Minibinder mutations against a Buchananella hordeovulneris phosphodiesterase

Target, the phosphodiesterase or a domain of it: MNQRLLSELANFDYYPRAAARMLDLALAGESVADMLVQQSTSIDDEAVRRHLNAMVLTPTRLLLLHVDDLDDEAGAIVVSTDAVALSEISALRVSHGLRDPEGPHGGELTEVTLSIGWRSTRQIEVQPKSCGDPECVAEHGWGGVLLNEDVMVRVTAAADGAAQVRRTSEFAAQLARATAGKR

Starting binder: GSLRLEVDLRFDEDNPDILILTLRDANGNEREVTADIPESEFDYFGDYEFEVDFKENTATLRKIPR

The two are predicted to dock like this:
Amino acid sequence: MNQRLLSELANFDYYPRAAARMLDLALAGESVADMLVQQSTSIDDEAVRRHLNAMVLTPTRLLLLHVDDLDDEAGAIVVSTDAVALSEISALRVSHGLRDPEGPHGGELTEVTLSIGWRSTRQIEVQPKSCGDPECVAEHGWGGVLLNEDVMVRVTAAADGAAQVRRTSEFAAQLARATAGKR
Amino acid sequence: GSLRLEVDLRFDEDNPDILILTLRDANGNEREVTADIPESEFDYFGDYEFEVDFKENTATLRKIPR
């Protein structure tokens, strides 16, 4: 097993060995160029739920990992991995929140949002358009909706700490570099 | 009825004002339709309503406001 996977995941104490093993399977022998791990917490009614997300950049792919608790079974989890070829990444948006951007401190990074979109086959449904007149025989064309599919990571200094914000910005820069020549 | 399609998007290599939509039906038949939308105006993270004319192989897109 790639040792960087476990060392990064172990910092979060949320099933790190299981997550590392599943991510290592998805890694399929590639090297780890960069890795970002983020734990988040959500509150659903009176339940506190923990989530673990990881991104792994390889020479050829972006790997995405998500760990969830199973609702009906204590100690049980689902670990999901996705693999996206770097050549399939069509859009990368990085938003930086800055405090005092022109001040004497040169700006303080307080937030990073990373949005990643990729070229993928999407399923859509189209239907004949009508004017609402049941007796109308005019051809009105076909209409549908094209919804974007993406992944978004938002990290703030207030919620996640300044170190995690910097780490996310560094990961975004490495991802931007890895995709810059692929289009 | 409605049609269920798969779609891939790309801008034309020679003309960045033309978006090419490759539509594929359940039987694997493909067709390309085009929309006149400059790449500079296309929001890769936006949602769009689209209207397709299968006779002319053209489409129009309108961004859904957030």

All structures and effects below come from computational prediction, and real binding may differ.

Mutant 1. Leu5→Tyr, in the binder's first strand, is predicted to leave binding about the same as in the starting design, our initial reference. Tyrosine keeps the backbone hydrogen bond to target Ile124 and the contact with Val126, and also rests against Ile124. Binder Leu3 and Phe50 lose some packing, which may offset the gain. Leu5 stays.

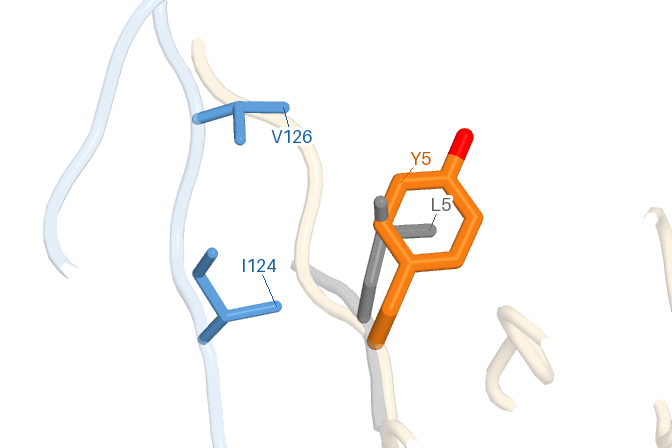
Leu5→Tyr beside target Ile124 and Val126, with the old side chain gray, the new one orange and target residues blue. Each close-up shows one of several predicted models, with close polar atoms joined by dashes; some don't hold up in repeat predictions, and the text doesn't count them.

Mutant 2. Glu49→Arg, in the binder's fourth strand, makes little predicted difference. Glutamate only grazes target Gly144 and Val145, whereas arginine forms a salt bridge with target Glu125. The binder also docks differently, so this is more than a simple added charge pair. The reference is unchanged.

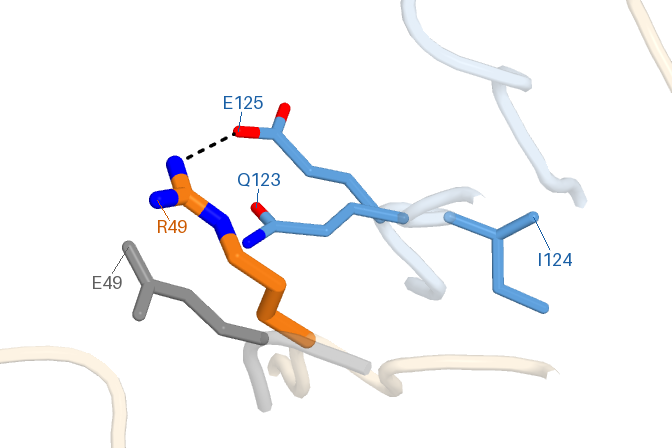
Glu49→Arg near target Gln123, Ile124 and Glu125, with the old binder overlaid on the new pose.

Mutant 3. Asp8→Leu, in the first strand, is predicted to be harmless but no improvement. Hydrogen bonds to target Thr121 give way to packing against target Arg119, apparently an even trade of polar for nonpolar contact. Asp8 is retained.

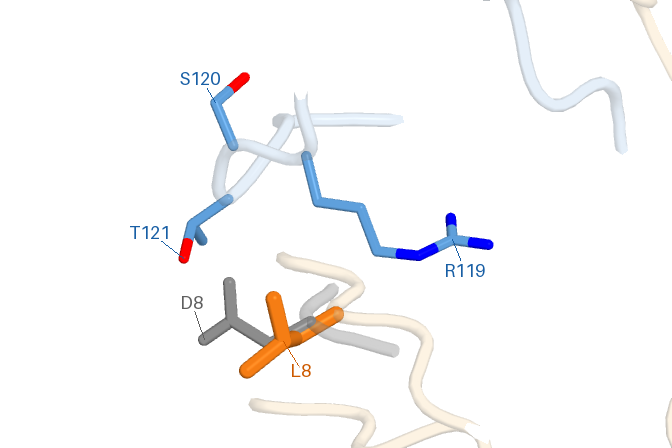
Asp8→Leu with target Arg119, Ser120 and Thr121.

Mutant 4. Tyr44→Pro, in a binder loop, is predicted to boost binding. Both residues lean on target Ala91, but the neighboring binder Phe45 now also reaches target Gly117, while binder Val52 loses its packing against target Trp142. Proline restricts the backbone and may hold the loop in a shape that seats Phe45 better. This mutant becomes the reference.

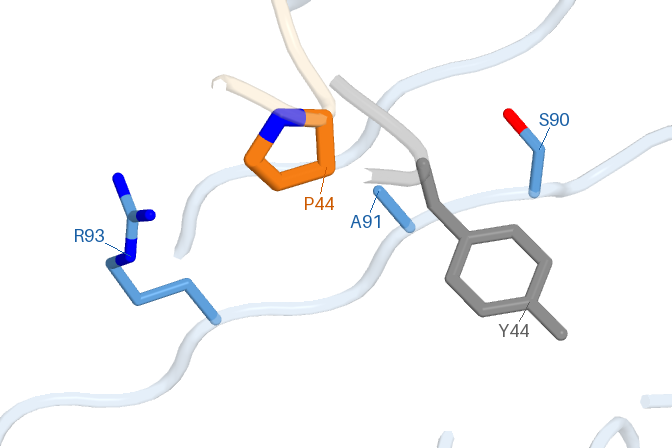
Tyr44→Pro with target Ser90, Ala91 and Arg93.

Mutant 5. Glu6→Pro, in the first strand, is predicted to diminish binding severely. Glutamate only brushes target Arg122 and Gln123, yet the mutant cannot be placed on the target with confidence. The likely cause is the backbone: proline lacks an amide hydrogen and fits poorly within a β-strand, and this strand pairs directly with the target. It is discarded.

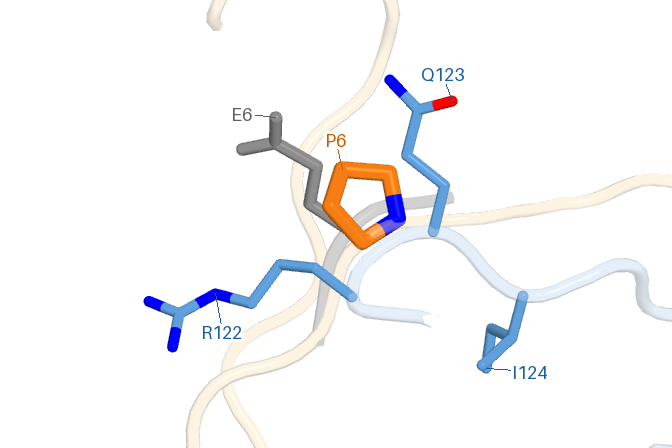
Glu6→Pro overlaid on the reference pose, near target Arg122, Gln123 and Ile124.

Mutant 6. Phe50→Tyr, in the fourth strand, is predicted to be harmful. Phenylalanine lies against target Ile124, Val126, Gly144, Val145 and Leu146, and its backbone bonds to Gly144. With tyrosine the pose shifts, that packing disappears, and the backbone bonds to Leu146 instead. The added hydroxyl probably has no room or partner in this nonpolar patch. Phe50 stays.

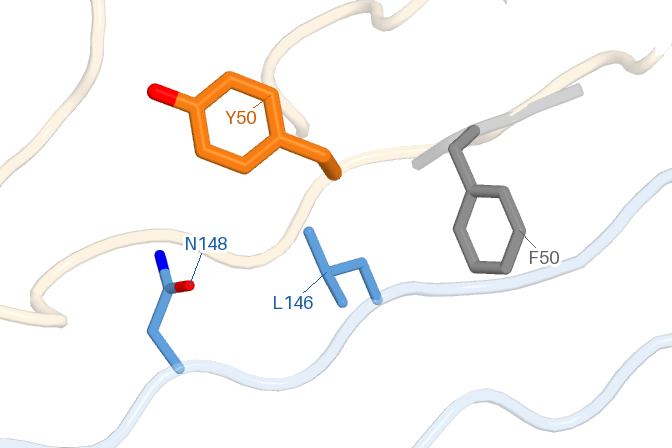
Phe50→Tyr with target Leu146 and Asn148, the old binder overlaid on the new pose.

Mutant 7. Leu5→Tyr, now on the Pro44 background, is predicted to be helpful. Like leucine, tyrosine bonds through its backbone to target Ile124 and touches Val126. The gains lie elsewhere: binder Glu6 forms a salt bridge with target Arg122, and binder Gly46 makes a backbone hydrogen bond to target Asn148. The contacts at position 5 do not explain the benefit, and the comparison with mutant 1 suggests that it depends on context. The reference now carries Leu5→Tyr/Tyr44→Pro.

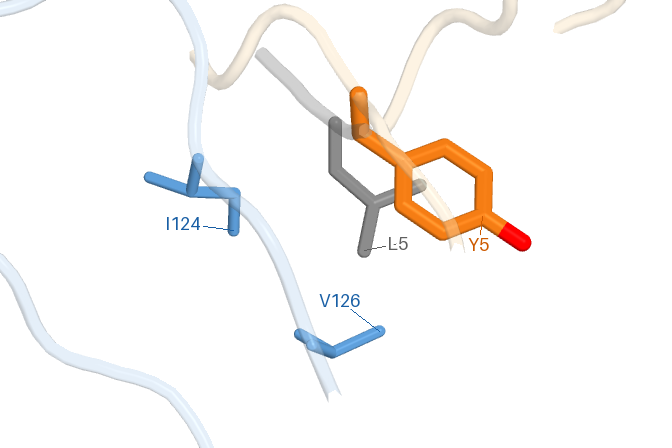
Leu5→Tyr on the Pro44 background, beside target Ile124 and Val126.

Mutant 8. Predicted binding diminishes with Phe45→Leu, in the binder loop. The phenyl ring spans target Ala91, Leu92, Arg93, Ser115, Ile116, Gly117 and Asp150, while leucine reaches only Ala91 and Arg93. Leucine is hydrophobic too, but seems too small to cover this broad site. Phe45 is kept.

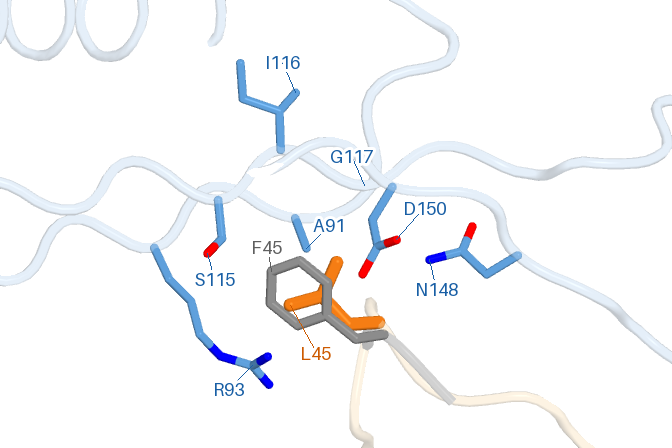
Phe45→Leu among target Ala91, Arg93, Ser115, Ile116, Gly117 and Asp150.

Mutant 9. Pro44→Met, in the same loop, is predicted to be harmful. Methionine still touches target Ala91 and adds a backbone hydrogen bond to Arg122, but the binder's Glu6 salt bridge and Gly46 hydrogen bond are lost. Since tyrosine and methionine both reach Ala91 and both fare worse than proline, loop shape probably matters more than that contact. Pro44 remains.

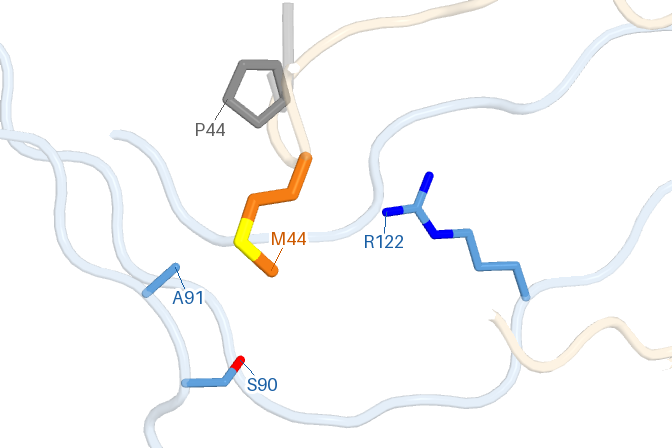
Pro44→Met with target Ser90, Ala91 and Arg122.

Mutant 10. Phe45→Ile is predicted to diminish binding. Like leucine, isoleucine keeps target Ala91 and Arg93 but gives up the rest of the ring's footprint, including Ser115 through Gly117. A branched aliphatic side chain appears to be a poor substitute for a flat aromatic face. The reference stands.

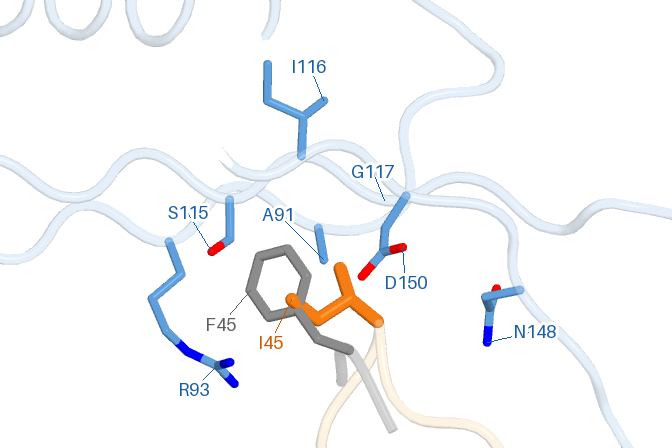
Phe45→Ile among target Ala91, Arg93, Ser115, Ile116, Gly117 and Asp150.

Mutant 11. For Asp8→Ile, the predicted effect is harmful. In the current reference, this first-strand aspartate forms salt bridges with target Arg119 and Arg183, which isoleucine replaces with packing against Thr121. Losing the charge is a plausible cause. Leucine may have been tolerated in mutant 3 because Asp8 was not making those bridges in the starting design. Asp8 stays.

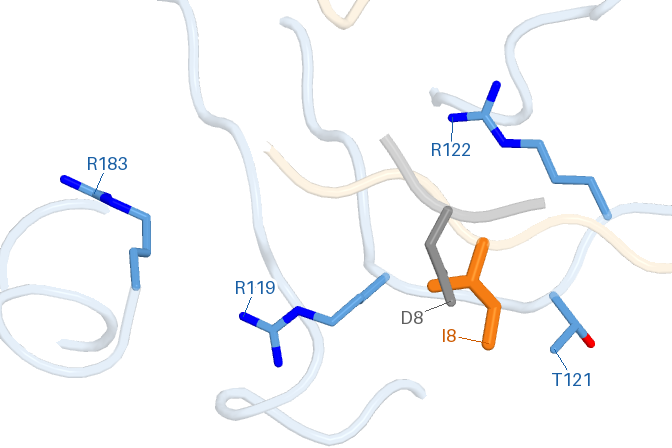
Asp8→Ile near target Arg119, Thr121, Arg122 and Arg183.

Mutant 12. Arg66→Glu, at the binder's C-terminus, is predicted to diminish binding. Arginine forms a salt bridge with target Asp150, whereas glutamate makes no stable contact with the target. Reversing the charge removes an attraction and may drive the tail away from this acidic spot. Arg66 is retained.

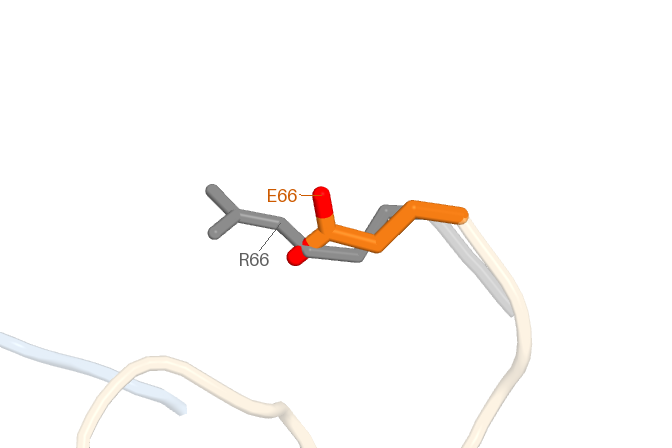
Arg66→Glu with the old binder overlaid on the new pose, and no target residue near enough to show.

Mutant 13. A large loss of binding is predicted for Phe45→Asn. Of all the surface the ring covers, asparagine touches only target Ala91. Being both small and polar, it probably offers even less to this site than leucine or isoleucine. The mutant is dropped.

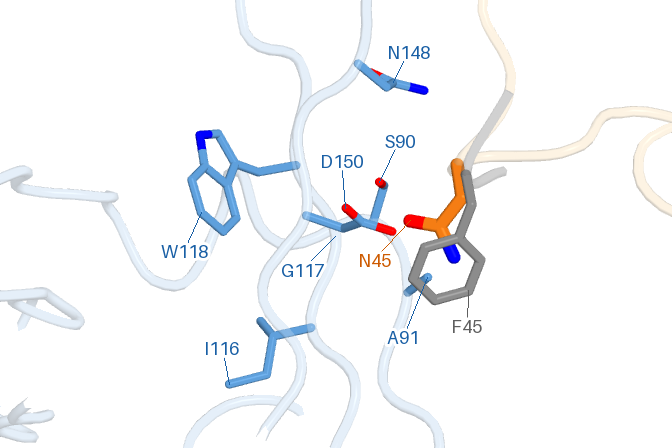
Phe45→Asn near target Ala91, Ile116, Gly117, Asn148 and Asp150.

Mutant 14. Asp8→Asn is predicted to be harmful. The neutral amide hydrogen-bonds to the backbone of target Arg119, but the salt bridges with Arg119 and Arg183 are gone, as is the bridge from binder Glu6 to target Arg122. Asparagine is nearly the same shape as aspartate, which points to negative charge as the useful property on this background. The reference keeps Asp8.

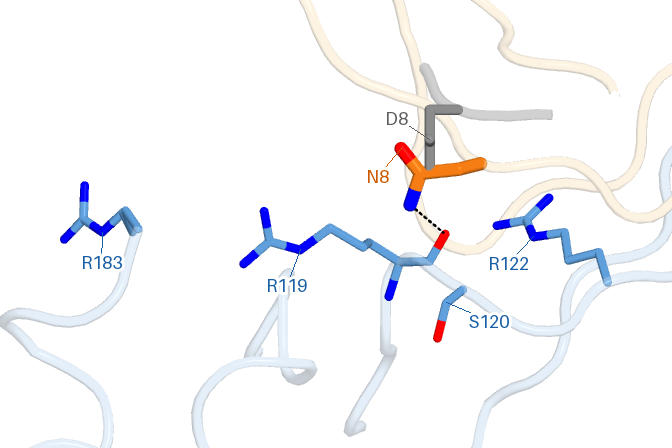
Asp8→Asn near target Arg119, Ser120, Arg122 and Arg183.

Mutant 15. Phe50→Tyr, repeated on the Tyr5/Pro44 background, is predicted to diminish binding sharply. Where phenylalanine sits snugly among target Ile124, Val126 and Gly144 through Leu146, the tyrosine mutant yields no reliable docking arrangement. As in mutant 6, the patch seems unable to accommodate a hydroxyl. Phe50 stays.

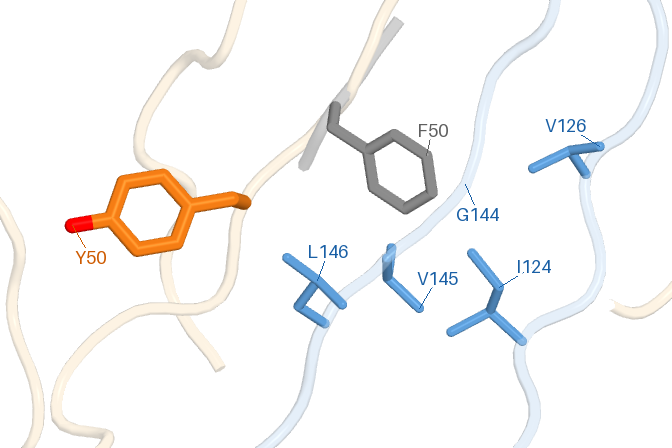
Phe50→Tyr overlaid on the reference pose, with target Ile124, Val126, Gly144, Val145 and Leu146.

Mutant 16. Glu51→Ile, in the fourth strand, is predicted to boost binding. Glutamate's salt bridge with target Lys129 is exchanged for contact between isoleucine and target Gly141. Exposed salt bridges often contribute little, and β-branched isoleucine favors strand geometry, so it may steady the segment that pairs with the target. This mutant becomes the reference.

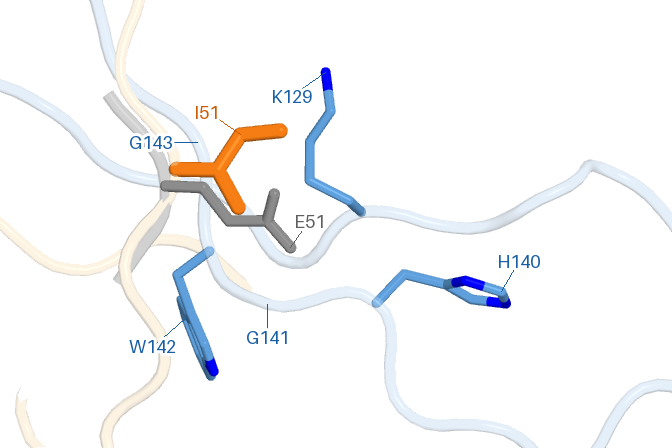
Glu51→Ile with target Lys129, His140, Gly141, Trp142 and Gly143.

The best design overall carries Leu5→Tyr/Tyr44→Pro/Glu51→Ile. It is predicted to bind far better than the starting design, with a confidently modelled interface.

Final binder: GSLRYEVDLRFDEDNPDILILTLRDANGNEREVTADIPESEFDPFGDYEFIVDFKENTATLRKIPR

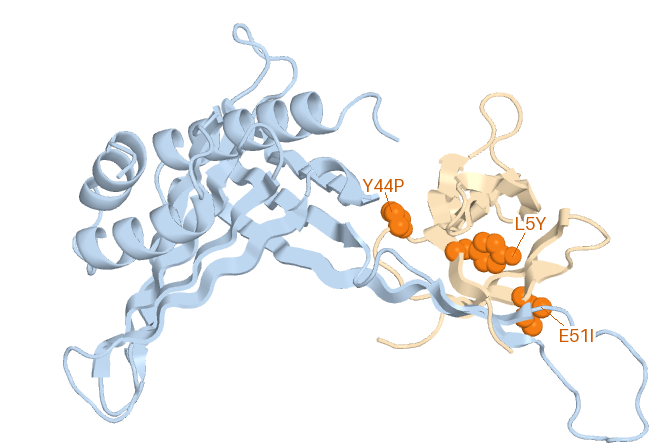
The final complex, target in pale blue and binder in pale orange, with side chains that differ from the start as orange spheres.

The predictions favor a binder that pairs backbone to backbone with the target's strands: binder Leu3 and Tyr5 with target Val126 and Ile124, and binder Tyr48, Phe50 and Val52 with target Leu146, Gly144 and Trp142. Two binder phenylalanines appear to anchor the interface, Phe45 across target Ala91 to Arg93 and Ser115 to Gly117, and Phe50 on the nonpolar patch of Ile124, Val126 and Leu146. Around them, the favored binder residues are a rigid proline at 44, tyrosine at 5 once that proline is present, and strand-forming isoleucine at 51.

At the edges, the predictions favor an acidic binder residue 8 near the target's arginines (Arg122 is its partner in the final model) and a basic residue 66 facing target Asp150. They argue against proline at 6 within the pairing strand, smaller or polar side chains at 45, a hydroxyl on the ring at 50, removing the charge at 8 once it forms salt bridges, and reversing the charge at 66.